# Nanobody design against a Bacteroidales KOW domain-containing protein

Target, a KOW domain-containing protein from Bacteroidales: MIDIHKSYWFAVKTQKEFEAEKLLAEECDEVFLPKEKVELSSGVMRIRPIIPRLLFIRQTPVKVLEIEERGRSLTDRMVPLWVYRYEKGGNIQPITDEEIRLVKLLTASDTTKCEVYGKSDFKKGQHVRITGGPFAGYTGHVQRIKKNKHVVVELTGLCAIALPFIHPDLLQPI

Starting nanobody, numbered sequentially rather than by an antibody scheme: DVQLVESGGGLVQPGGSLRLSCAASESISLNALIAWYRQGPGEQRELVAVIAGDRQALYADSVKGRFTISRDNAKNMVYLLMSNLRPEDTAVYYCNRYSYGPWGQGTQVTVSS

Predicted structure:
């Protein structure tokens, strides 16, 4: 149940992630756009969003609706954007602090490369808990992606994140 | 500029009901957030309910289940149906666009036995 006086995390969809980050930083308690450095085929280093078309904002639900209205109408210096809902036409859906902490963890290291997938791309396998390493305490499902098995963690209704290799000794069936 | 005028306040007994009205002077954008606020004696103005263009409504915890916000775009009206009123609901109620500047005079609601 949403308390309109509390700030929550919300997922925002937009094709203009960097512009949205800049504009929303002025109006939100916090804005989080997960980014990575990548090397282009030309050898040039570039910064890009880790989760395409997605960033996170912390703000009250009413302010988030106001932001979305401006993103829909393109008024008052806003870019096209939409706030995540489980279902089209449904209510805006907060993201838990646990889920945001996980995304921050998954995107914090240049040496960790995670792959992001749409929610309909997976068939769930064995449910596991990670018992060690930087992902300790999180749960996910073991799934085959291409030719390799990964622990896949879902951000409910948003996406699925395939973790890098985690040694089987660090996985506990649940 | 769109002016919003509140009406429908009055004196009611605890457990009673009132419907407040918010009349707009011209068409309200379907994308505008319209909100009801209230200010009790010696208190700061607080948000009570908001309704979005897609009619998603949000409520303060203190009024959930008792108050209902609605809009009638054909009549340029927004309503606040208040049920099961309590003495702590006593306040001047204001209708405004969310984050918009000028406030109207409001409408007084007094809940007393």
């Amino acid at each position: 149940m949403i308390d309109i006086h509390k700030s929550y995390w919300f997922a925002v969809k937009t094709q203009k992630e960097f512009e949205a980050e800049k504009l929303l930083a002025e109006e939100c308690d916090e804005v989080f756009l997960p980014k990575e450095k990548v090397e282009l085929s030309s050898g040039v280093m570039r910064i890009r969003p880790i989760i395409p078309r997605l960033l996170f904002i912390r703000q009250t639900p009413v302010k988030v609706l106001e932001i979305e209205e401006r993103g829909r109408s393109l008024t008052d210096r806003m870019v096209p954007l939409w706030v995540y809902r489980y279902e089209k036409g449904g209510n805006i859906q907060p993201i838990t602090d646990e889920e945001i902490r996980l995304v921050k963890l998954l995107t914090a290291s240049d040496t960790t490369k995670c792959e992001v997938y749409g929610k309909s791309d997976f068939k769930k396998g064995q449910h596991v808990r990670i018992t060690g390493g930087p992902f300790a305490g999180y749960t996910g499902h073991v799934q085959r992606i291409k030719k390799n098995k990964h622990v896949v963690v879902e951000l409910t209704g948003l996406c699925a994140i395939a973790l890098p290799f985690i040694h089987p000794d660090l996985l506990q069936p649940i | 500029d769109v002016q919003l005028v509140e009406s429908g306040g009055g004196l009611v007994q605890p457990g009673g009901s009132l419907r407040l009205s918010c009349a707009a002077s011209e068409s309200i954008s379907l994308n505008a957030l319209i909100a009801w606020y209230r200010q009790g004696p010696g208190e700061q103005r607080e948000l009570v309910a908001v309704i979005a263009g897609d009619r998603q409504a949000l409520y303060a915890d203190s009024v959930k289940g008792r108050f209902t916000i609605s809009r009638d775009n054909a009549k340029n009206m927004v309503y606040l149906l208040m049920s099961n009123l309590r003495p702590e609901d006593t306040a001047v109620y204001y209708c405004n666009r969310y984050s918009y500047g000028p406030w109207g005079q409001g409408t007084q609601v007094t809940v007393s036995s």

All structures and binding outcomes here come from prediction, and none has been measured.

## The CDR contacts with the target's helices

The first step is Asn31His/Gln56Asp, and the binder is predicted to be about on par with the starting design. In CDR1, His31 hydrogen-bonds to and lies against target Arg72, which Asn31 only grazes. In CDR2, Asp56 keeps the glutamine's contact with target Leu65, gives up Asn91 and forms a salt bridge with Arg85, though close to the like-charged Glu68.

Binder Asp54 meanwhile loses its own bridge to Arg85 and its proximity to target Glu69, so the salt bridge has simply changed hands. The starting sequence remains the working design.

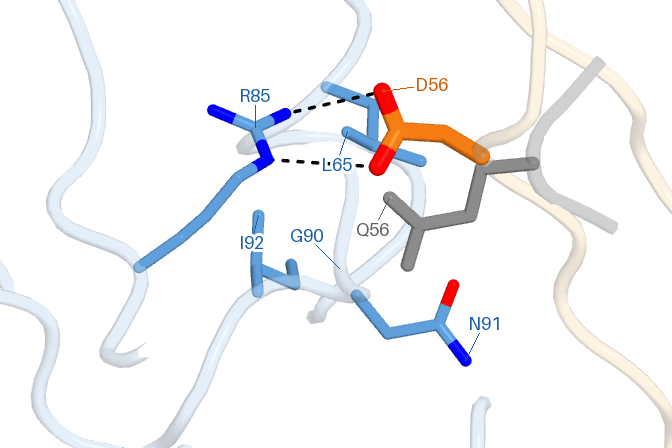
Gln56Asp near target Leu65, Arg85 and Asn91, with the old side chain gray, the new one orange and target residues blue. Each close-up shows one of several predicted models, with close polar atoms joined by dashes; the description keeps to bonds found in a majority of the models.

The model suggests that Tyr98Glu, in CDR3, leaves affinity far lower than before. The tyrosine rests against target Val62, Lys63 and Glu66, whereas the glutamate variant has no reliable placement on the target. Glutamate offers much less nonpolar surface and would bring a negative charge near Glu66, either of which could account for the loss.

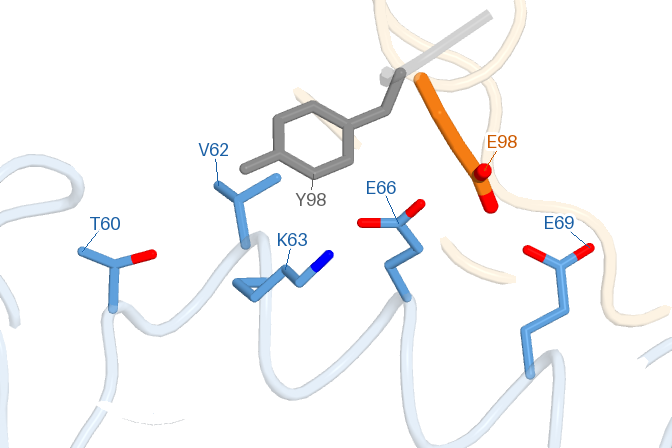
Tyr98Glu beside target Val62, Lys63 and Glu66.

## CDR2 and its border with the framework

In the prediction, Asp54Leu leaves affinity lower. Binder Asp54 sits near target Glu69 and pairs with Arg85, while Leu54 makes no consistent contact. Removing a possible repulsion apparently does not pay for a lost salt bridge when the replacement adds nothing of its own. The aspartate stays.

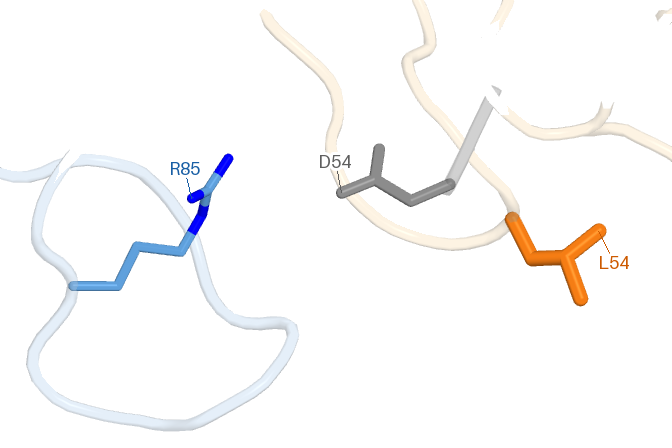
Asp54Leu with target Arg85.

For Tyr59Arg, computed binding is lower. Binder Tyr59, at the end of CDR2, only brushes target Ile2 and Ile4, and the arginine retains just a light touch on Ile4. The larger change is indirect: binder Asp54 no longer reaches Arg85 or lies near Glu69. The tyrosine may therefore help position the loop.

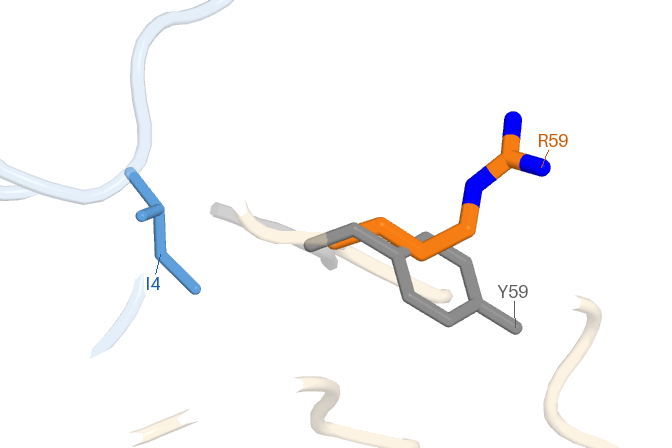
Tyr59Arg near target Ile4.

Following Tyr59Asp, the modelled complex is less stable. The aspartate likewise only skims target Ile4, and binder Asp54 again loses its bridge to Arg85. In addition, binder Arg55 comes near the like-charged target Arg72. Since opposite charges at position 59 give the same result, losing the aromatic ring is a likelier cause than the sign of the charge. Tyr59 is retained.

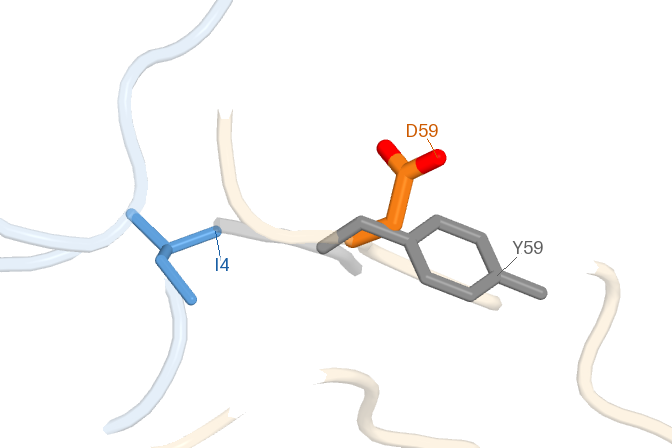
Tyr59Asp near target Ile4.

## CDR2 against the helix bearing Glu69

As a result of Gly53Arg, predicted affinity is gained. Binder Gly53 makes only slight contact with target Glu69, but Arg53 hydrogen-bonds to it through the backbone. The new side chain forms no salt bridge and sits near the positive target Arg72. The benefit thus seems to come from how the main chain is placed, perhaps because replacing a flexible glycine steadies the loop. This variant becomes the working design.

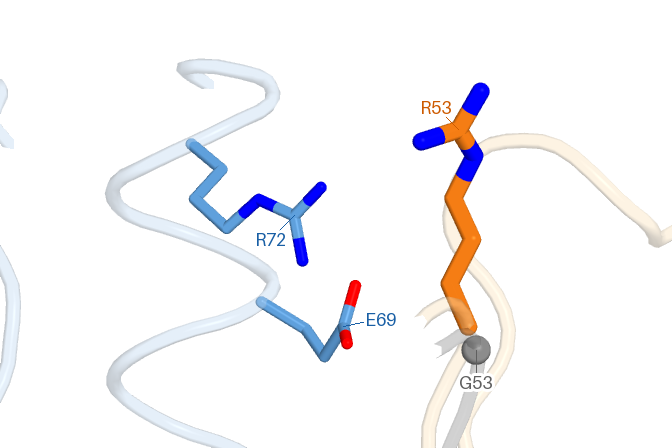
Gly53Arg with target Glu69 and Arg72.

With Asp54Trp, the binder is expected to hold about as tightly as the working design. The salt bridge to target Arg85 goes, as does the like-charge approach to Glu69, and the indole instead lies across Glu68, Glu69 and Arg72. These charged residues have aliphatic stems that a broad ring can cover. That packing plausibly repays the lost bridge, as the earlier leucine did not, but an even trade leaves the working design unchanged.

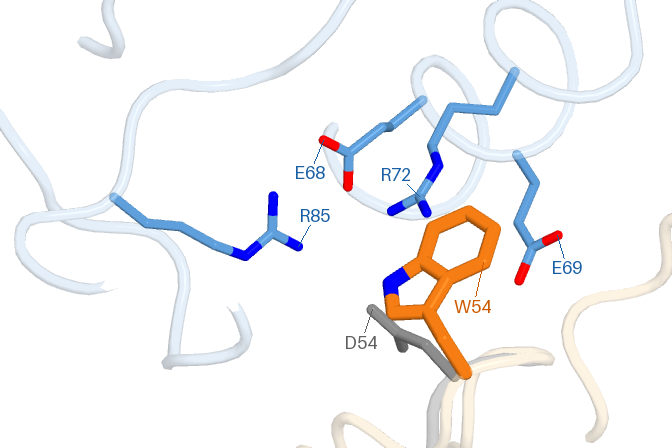
Asp54Trp among target Glu68, Glu69, Arg72 and Arg85.

The model suggests that Arg53Ser/Asp54Trp leaves affinity higher than before. Binder Ser53 keeps the backbone hydrogen bond to target Glu69, adds another from its side chain and removes the positive charge next to Arg72. Trp54 again trades the Arg85 bridge for packing on Glu68, Glu69 and Arg72, and the backbone of binder Ala32 also bonds to Glu69.

This variant differs from the previous step only at position 53, so serine appears to suit the site better than arginine, at least beside tryptophan. Whether it needs that neighbor is untested. Both mutations enter the working design.

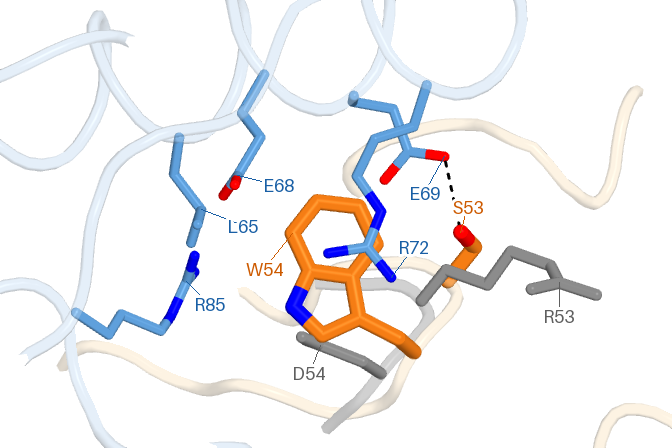
Arg53Ser/Asp54Trp with target Leu65, Glu68, Glu69, Arg72 and Arg85.

## The Val62 and Leu65 patch and its rim

It would seem from the prediction that Leu33Lys leaves affinity much lower. Binder Leu33, in CDR1, sits against target Leu65 and Glu66, and with lysine the model cannot settle on a bound arrangement. Nearby glutamates might appear to invite a positive charge, but the position probably needs a nonpolar group to cover Leu65. The leucine stays.

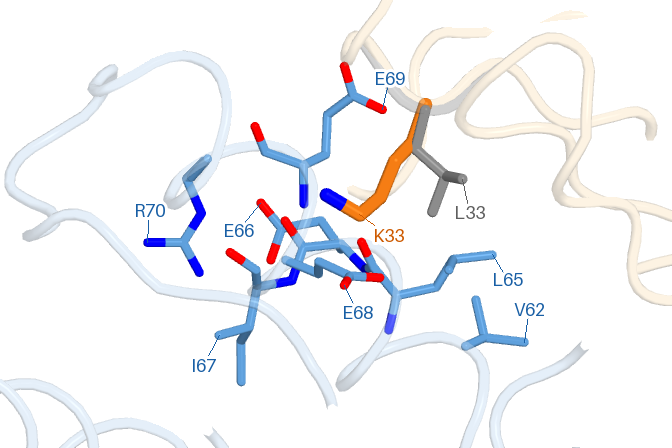
Leu33Lys, laid onto the earlier design's pose, near target Leu65, Glu66 and Glu69.

For Gln56Met, predicted binding is sharply lower. In the working design, binder Gln56 hydrogen-bonds to target Arg85 and contacts Asn91. Methionine touches Leu65, Asn91 and Ile92 but loses the hydrogen bond. With Asp54 already replaced, this leaves Arg85 without a polar partner on the binder, which the added packing apparently cannot offset. The mutation is set aside.

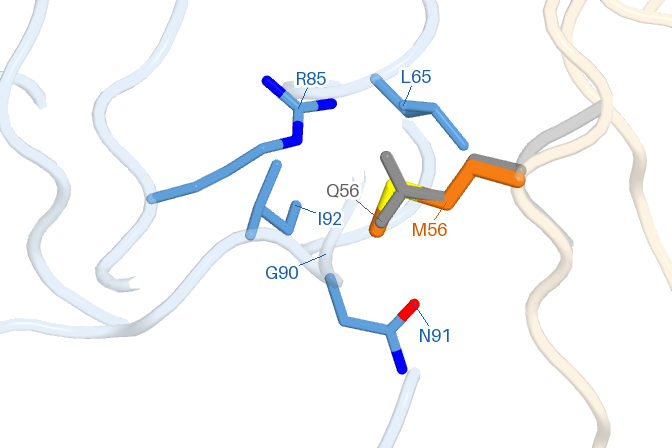
Gln56Met among target Leu65, Arg85, Asn91 and Ile92.

Following Leu33His/Leu58Val, the computed complex is far less stable. Binder Leu33 covers target Leu65 and Glu66, and Leu58 of CDR2 fits against Pro61, Val62 and Leu65. The variant yields no trustworthy pose from which to read new contacts. Histidine is more polar and valine shorter, so either could disturb this hydrophobic patch, and their effects cannot be separated. Neither is kept.

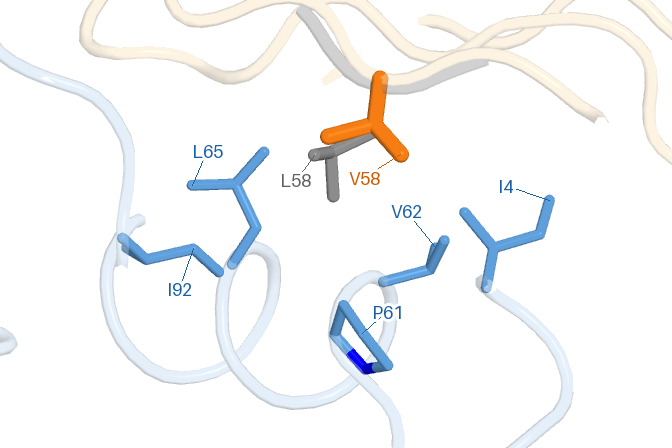
Leu58Val, overlaid on the earlier design's pose, beside target Pro61, Val62 and Leu65.

As a result of Ser53Ala/Leu58Glu, much of the predicted affinity is lost. Alanine lacks the hydroxyl that binder Ser53 offers to target Glu69, and glutamate would put a charge against the nonpolar Pro61, Val62 and Leu65. Burying that charge looks costly on chemical grounds, but the variant's docking is uncertain and neither mutation is tried alone. The working design stands.

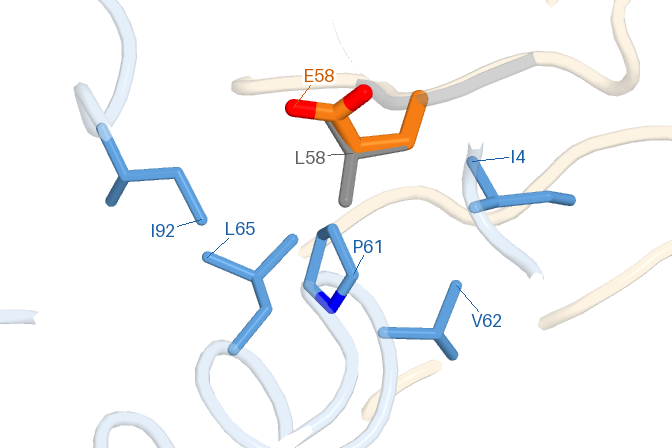
Leu58Glu, placed on the earlier design's pose, facing target Pro61, Val62 and Leu65.

With Trp54Tyr/Tyr98Lys, the binder is expected to be much looser than the working design. Tyr54 still lies on target Glu68 and Arg72, loses the packing on Glu69 and gains hydrogen bonds to Glu68 and Arg85. Binder Gln56 also picks up packing and a backbone hydrogen bond with target Ile92.

Lys98, however, touches only Val62, whereas the tyrosine spans Val62, Lys63 and Glu66. That shrunken footprint is the more obvious suspect, although the pair does not isolate it. Both mutations are dropped.

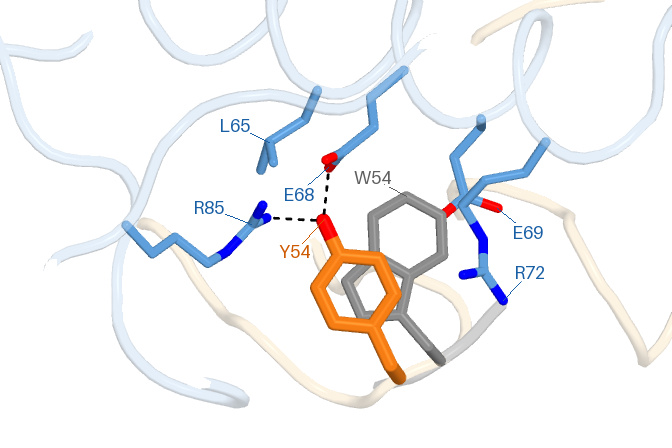
Trp54Tyr with target Glu68, Glu69, Arg72 and Arg85.

The model suggests that Ser53Arg/Leu58Trp leaves affinity far lower than before. No dependable pose emerges to compare with binder Ser53 on target Glu69 and Leu58 on Pro61, Val62 and Leu65. Arginine at 53 has already docked alongside Trp54, though with weaker predicted binding than serine. That points to the bulky Trp58 as the likely reason the pose fails, perhaps through crowding. The pair is not adopted.

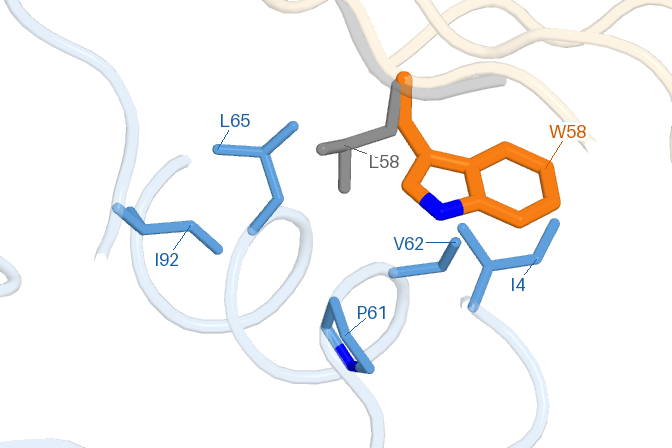
Leu58Trp, superimposed on the earlier design's pose, near target Pro61, Val62 and Leu65.

By the same modelling, Tyr98Arg leaves affinity much lower. Like lysine, the arginine keeps contact with target Val62 but loses Lys63 and Glu66, and it forms no salt bridge with the latter. The backbone bond from binder Ala32 to target Glu69 also disappears. With either charge disfavored at position 98, the tyrosine's broad, neutral ring seems to be what suits this surface, and it stays.

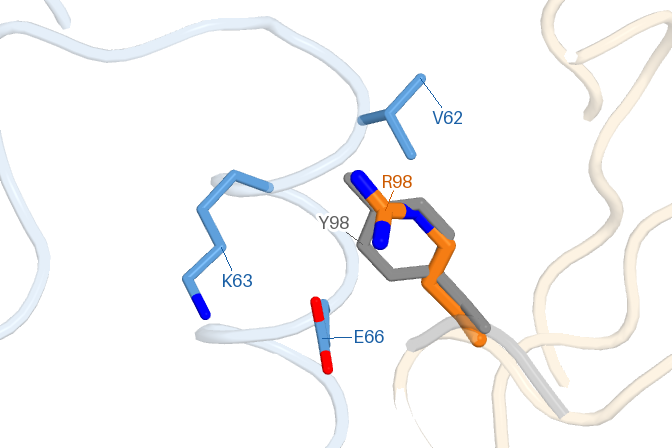
Tyr98Arg beside target Val62, Lys63 and Glu66.

For Leu33Gln, computed binding is far lower. The leucine's contacts with target Leu65 and Glu66 give way to a complex the model cannot place with confidence. Glutamine is uncharged and similar to leucine in size, so charge alone does not explain the sensitivity here. Lysine, histidine and glutamine all bring polar groups, which suggests that position 33 needs to be hydrophobic. Leu33 is kept.

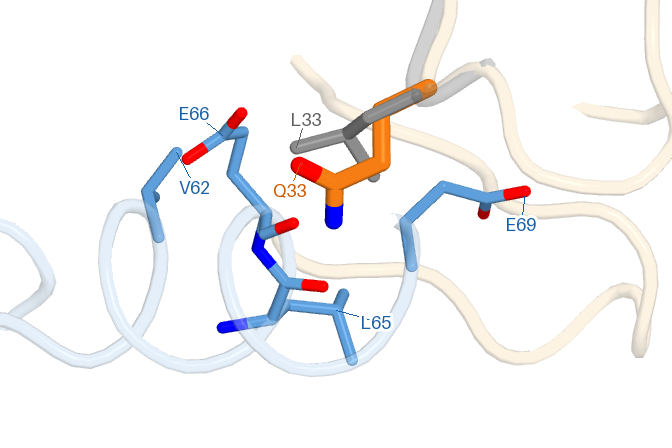
Leu33Gln, laid onto the earlier design's pose, near target Leu65 and Glu66.

## Around Arg85 and the edge of CDR1

Following Gln56Glu, the predicted complex is more stable. The binder's hydrogen bond to target Arg85 becomes a salt bridge, the contact with Asn91 remains, and Glu56 adds a hydrogen bond to the backbone of Ile92. These gains seem to outweigh the nearby negative charge of target Glu68 and the loss of the bond between binder Ala32 and target Glu69.

The shorter aspartate of the first step also reaches Arg85, but it misses Asn91 and Ile92, and it displaces an existing bridge from Asp54. Here Arg85 has no other acidic partner. Glu56 joins the working design.

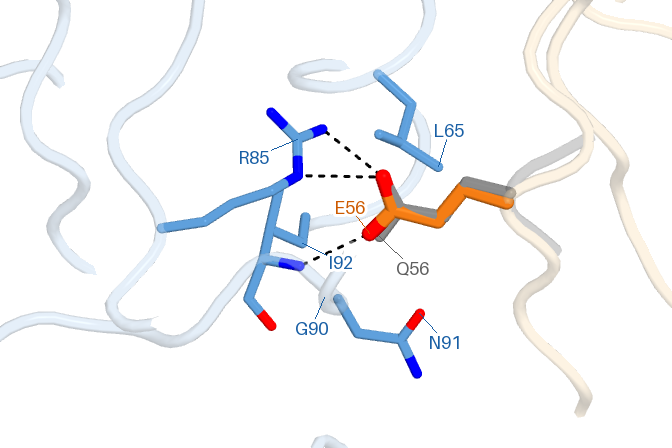
Gln56Glu with target Arg85, Asn91 and Ile92.

As a result of Asn31Asp/Ala32Gly, predicted affinity is neither clearly gained nor lost. Binder Asn31 only grazes target Glu69 and Ser73, and Asp31 has no lasting contact. Gly32 brushes Glu69 much as the alanine does. This stretch of CDR1 appears peripheral, and the working design is left as it is.

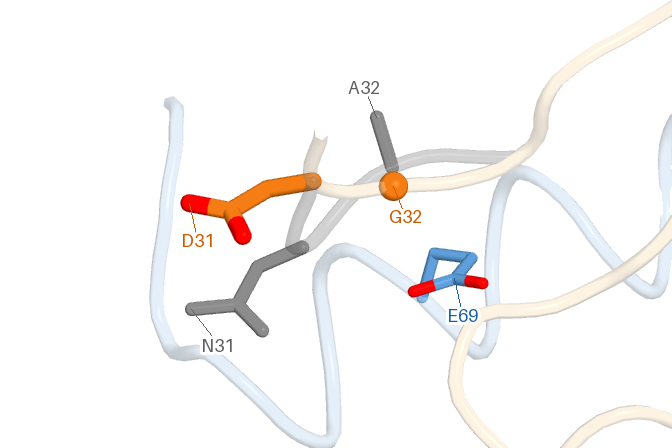
Asn31Asp/Ala32Gly near target Glu69.

## The resulting interface

The best design carries Gly53Ser/Asp54Trp/Gln56Glu, all in CDR2. It is predicted to bind far better than the start, with a confidently modelled interface.

Its sequence is: DVQLVESGGGLVQPGGSLRLSCAASESISLNALIAWYRQGPGEQRELVAVIASWREALYADSVKGRFTISRDNAKNMVYLLMSNLRPEDTAVYYCNRYSYGPWGQGTQVTVSS

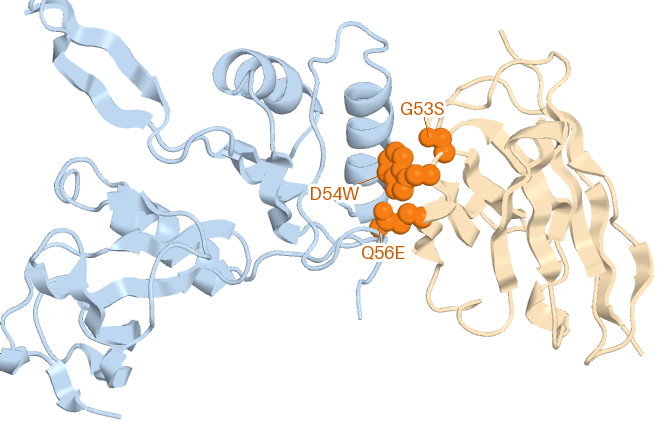
The whole final complex, with the target pale blue, the binder pale orange and side chains that differ from the start as orange spheres.

The predictions favor a binder that covers the helical patch around target Val62 and Leu65 with leucines at 33 and 58 and a tyrosine at 98. The evidence for Leu58 comes only from paired mutations. Binder Leu47 and Val50 extend this nonpolar contact, and Lys64 bonds to the backbone of target Ile2, but none of these is varied.

Around that patch, the favored side chains are a small hydrogen-bond donor at 53 for target Glu69, a broad aromatic at 54 across Glu68, Glu69 and Arg72, and a glutamate at 56 that reaches both Arg85 and the Ile92 backbone. Tyr59 is worth keeping despite its slight contact, while positions 31 and 32 look tolerant. The predictions argue against polar residues at 33, charges at 59 or 98, and, less directly, a change of size or charge at 58. They also disfavor leaving target Arg85 without a polar partner unless substantial packing makes up for it.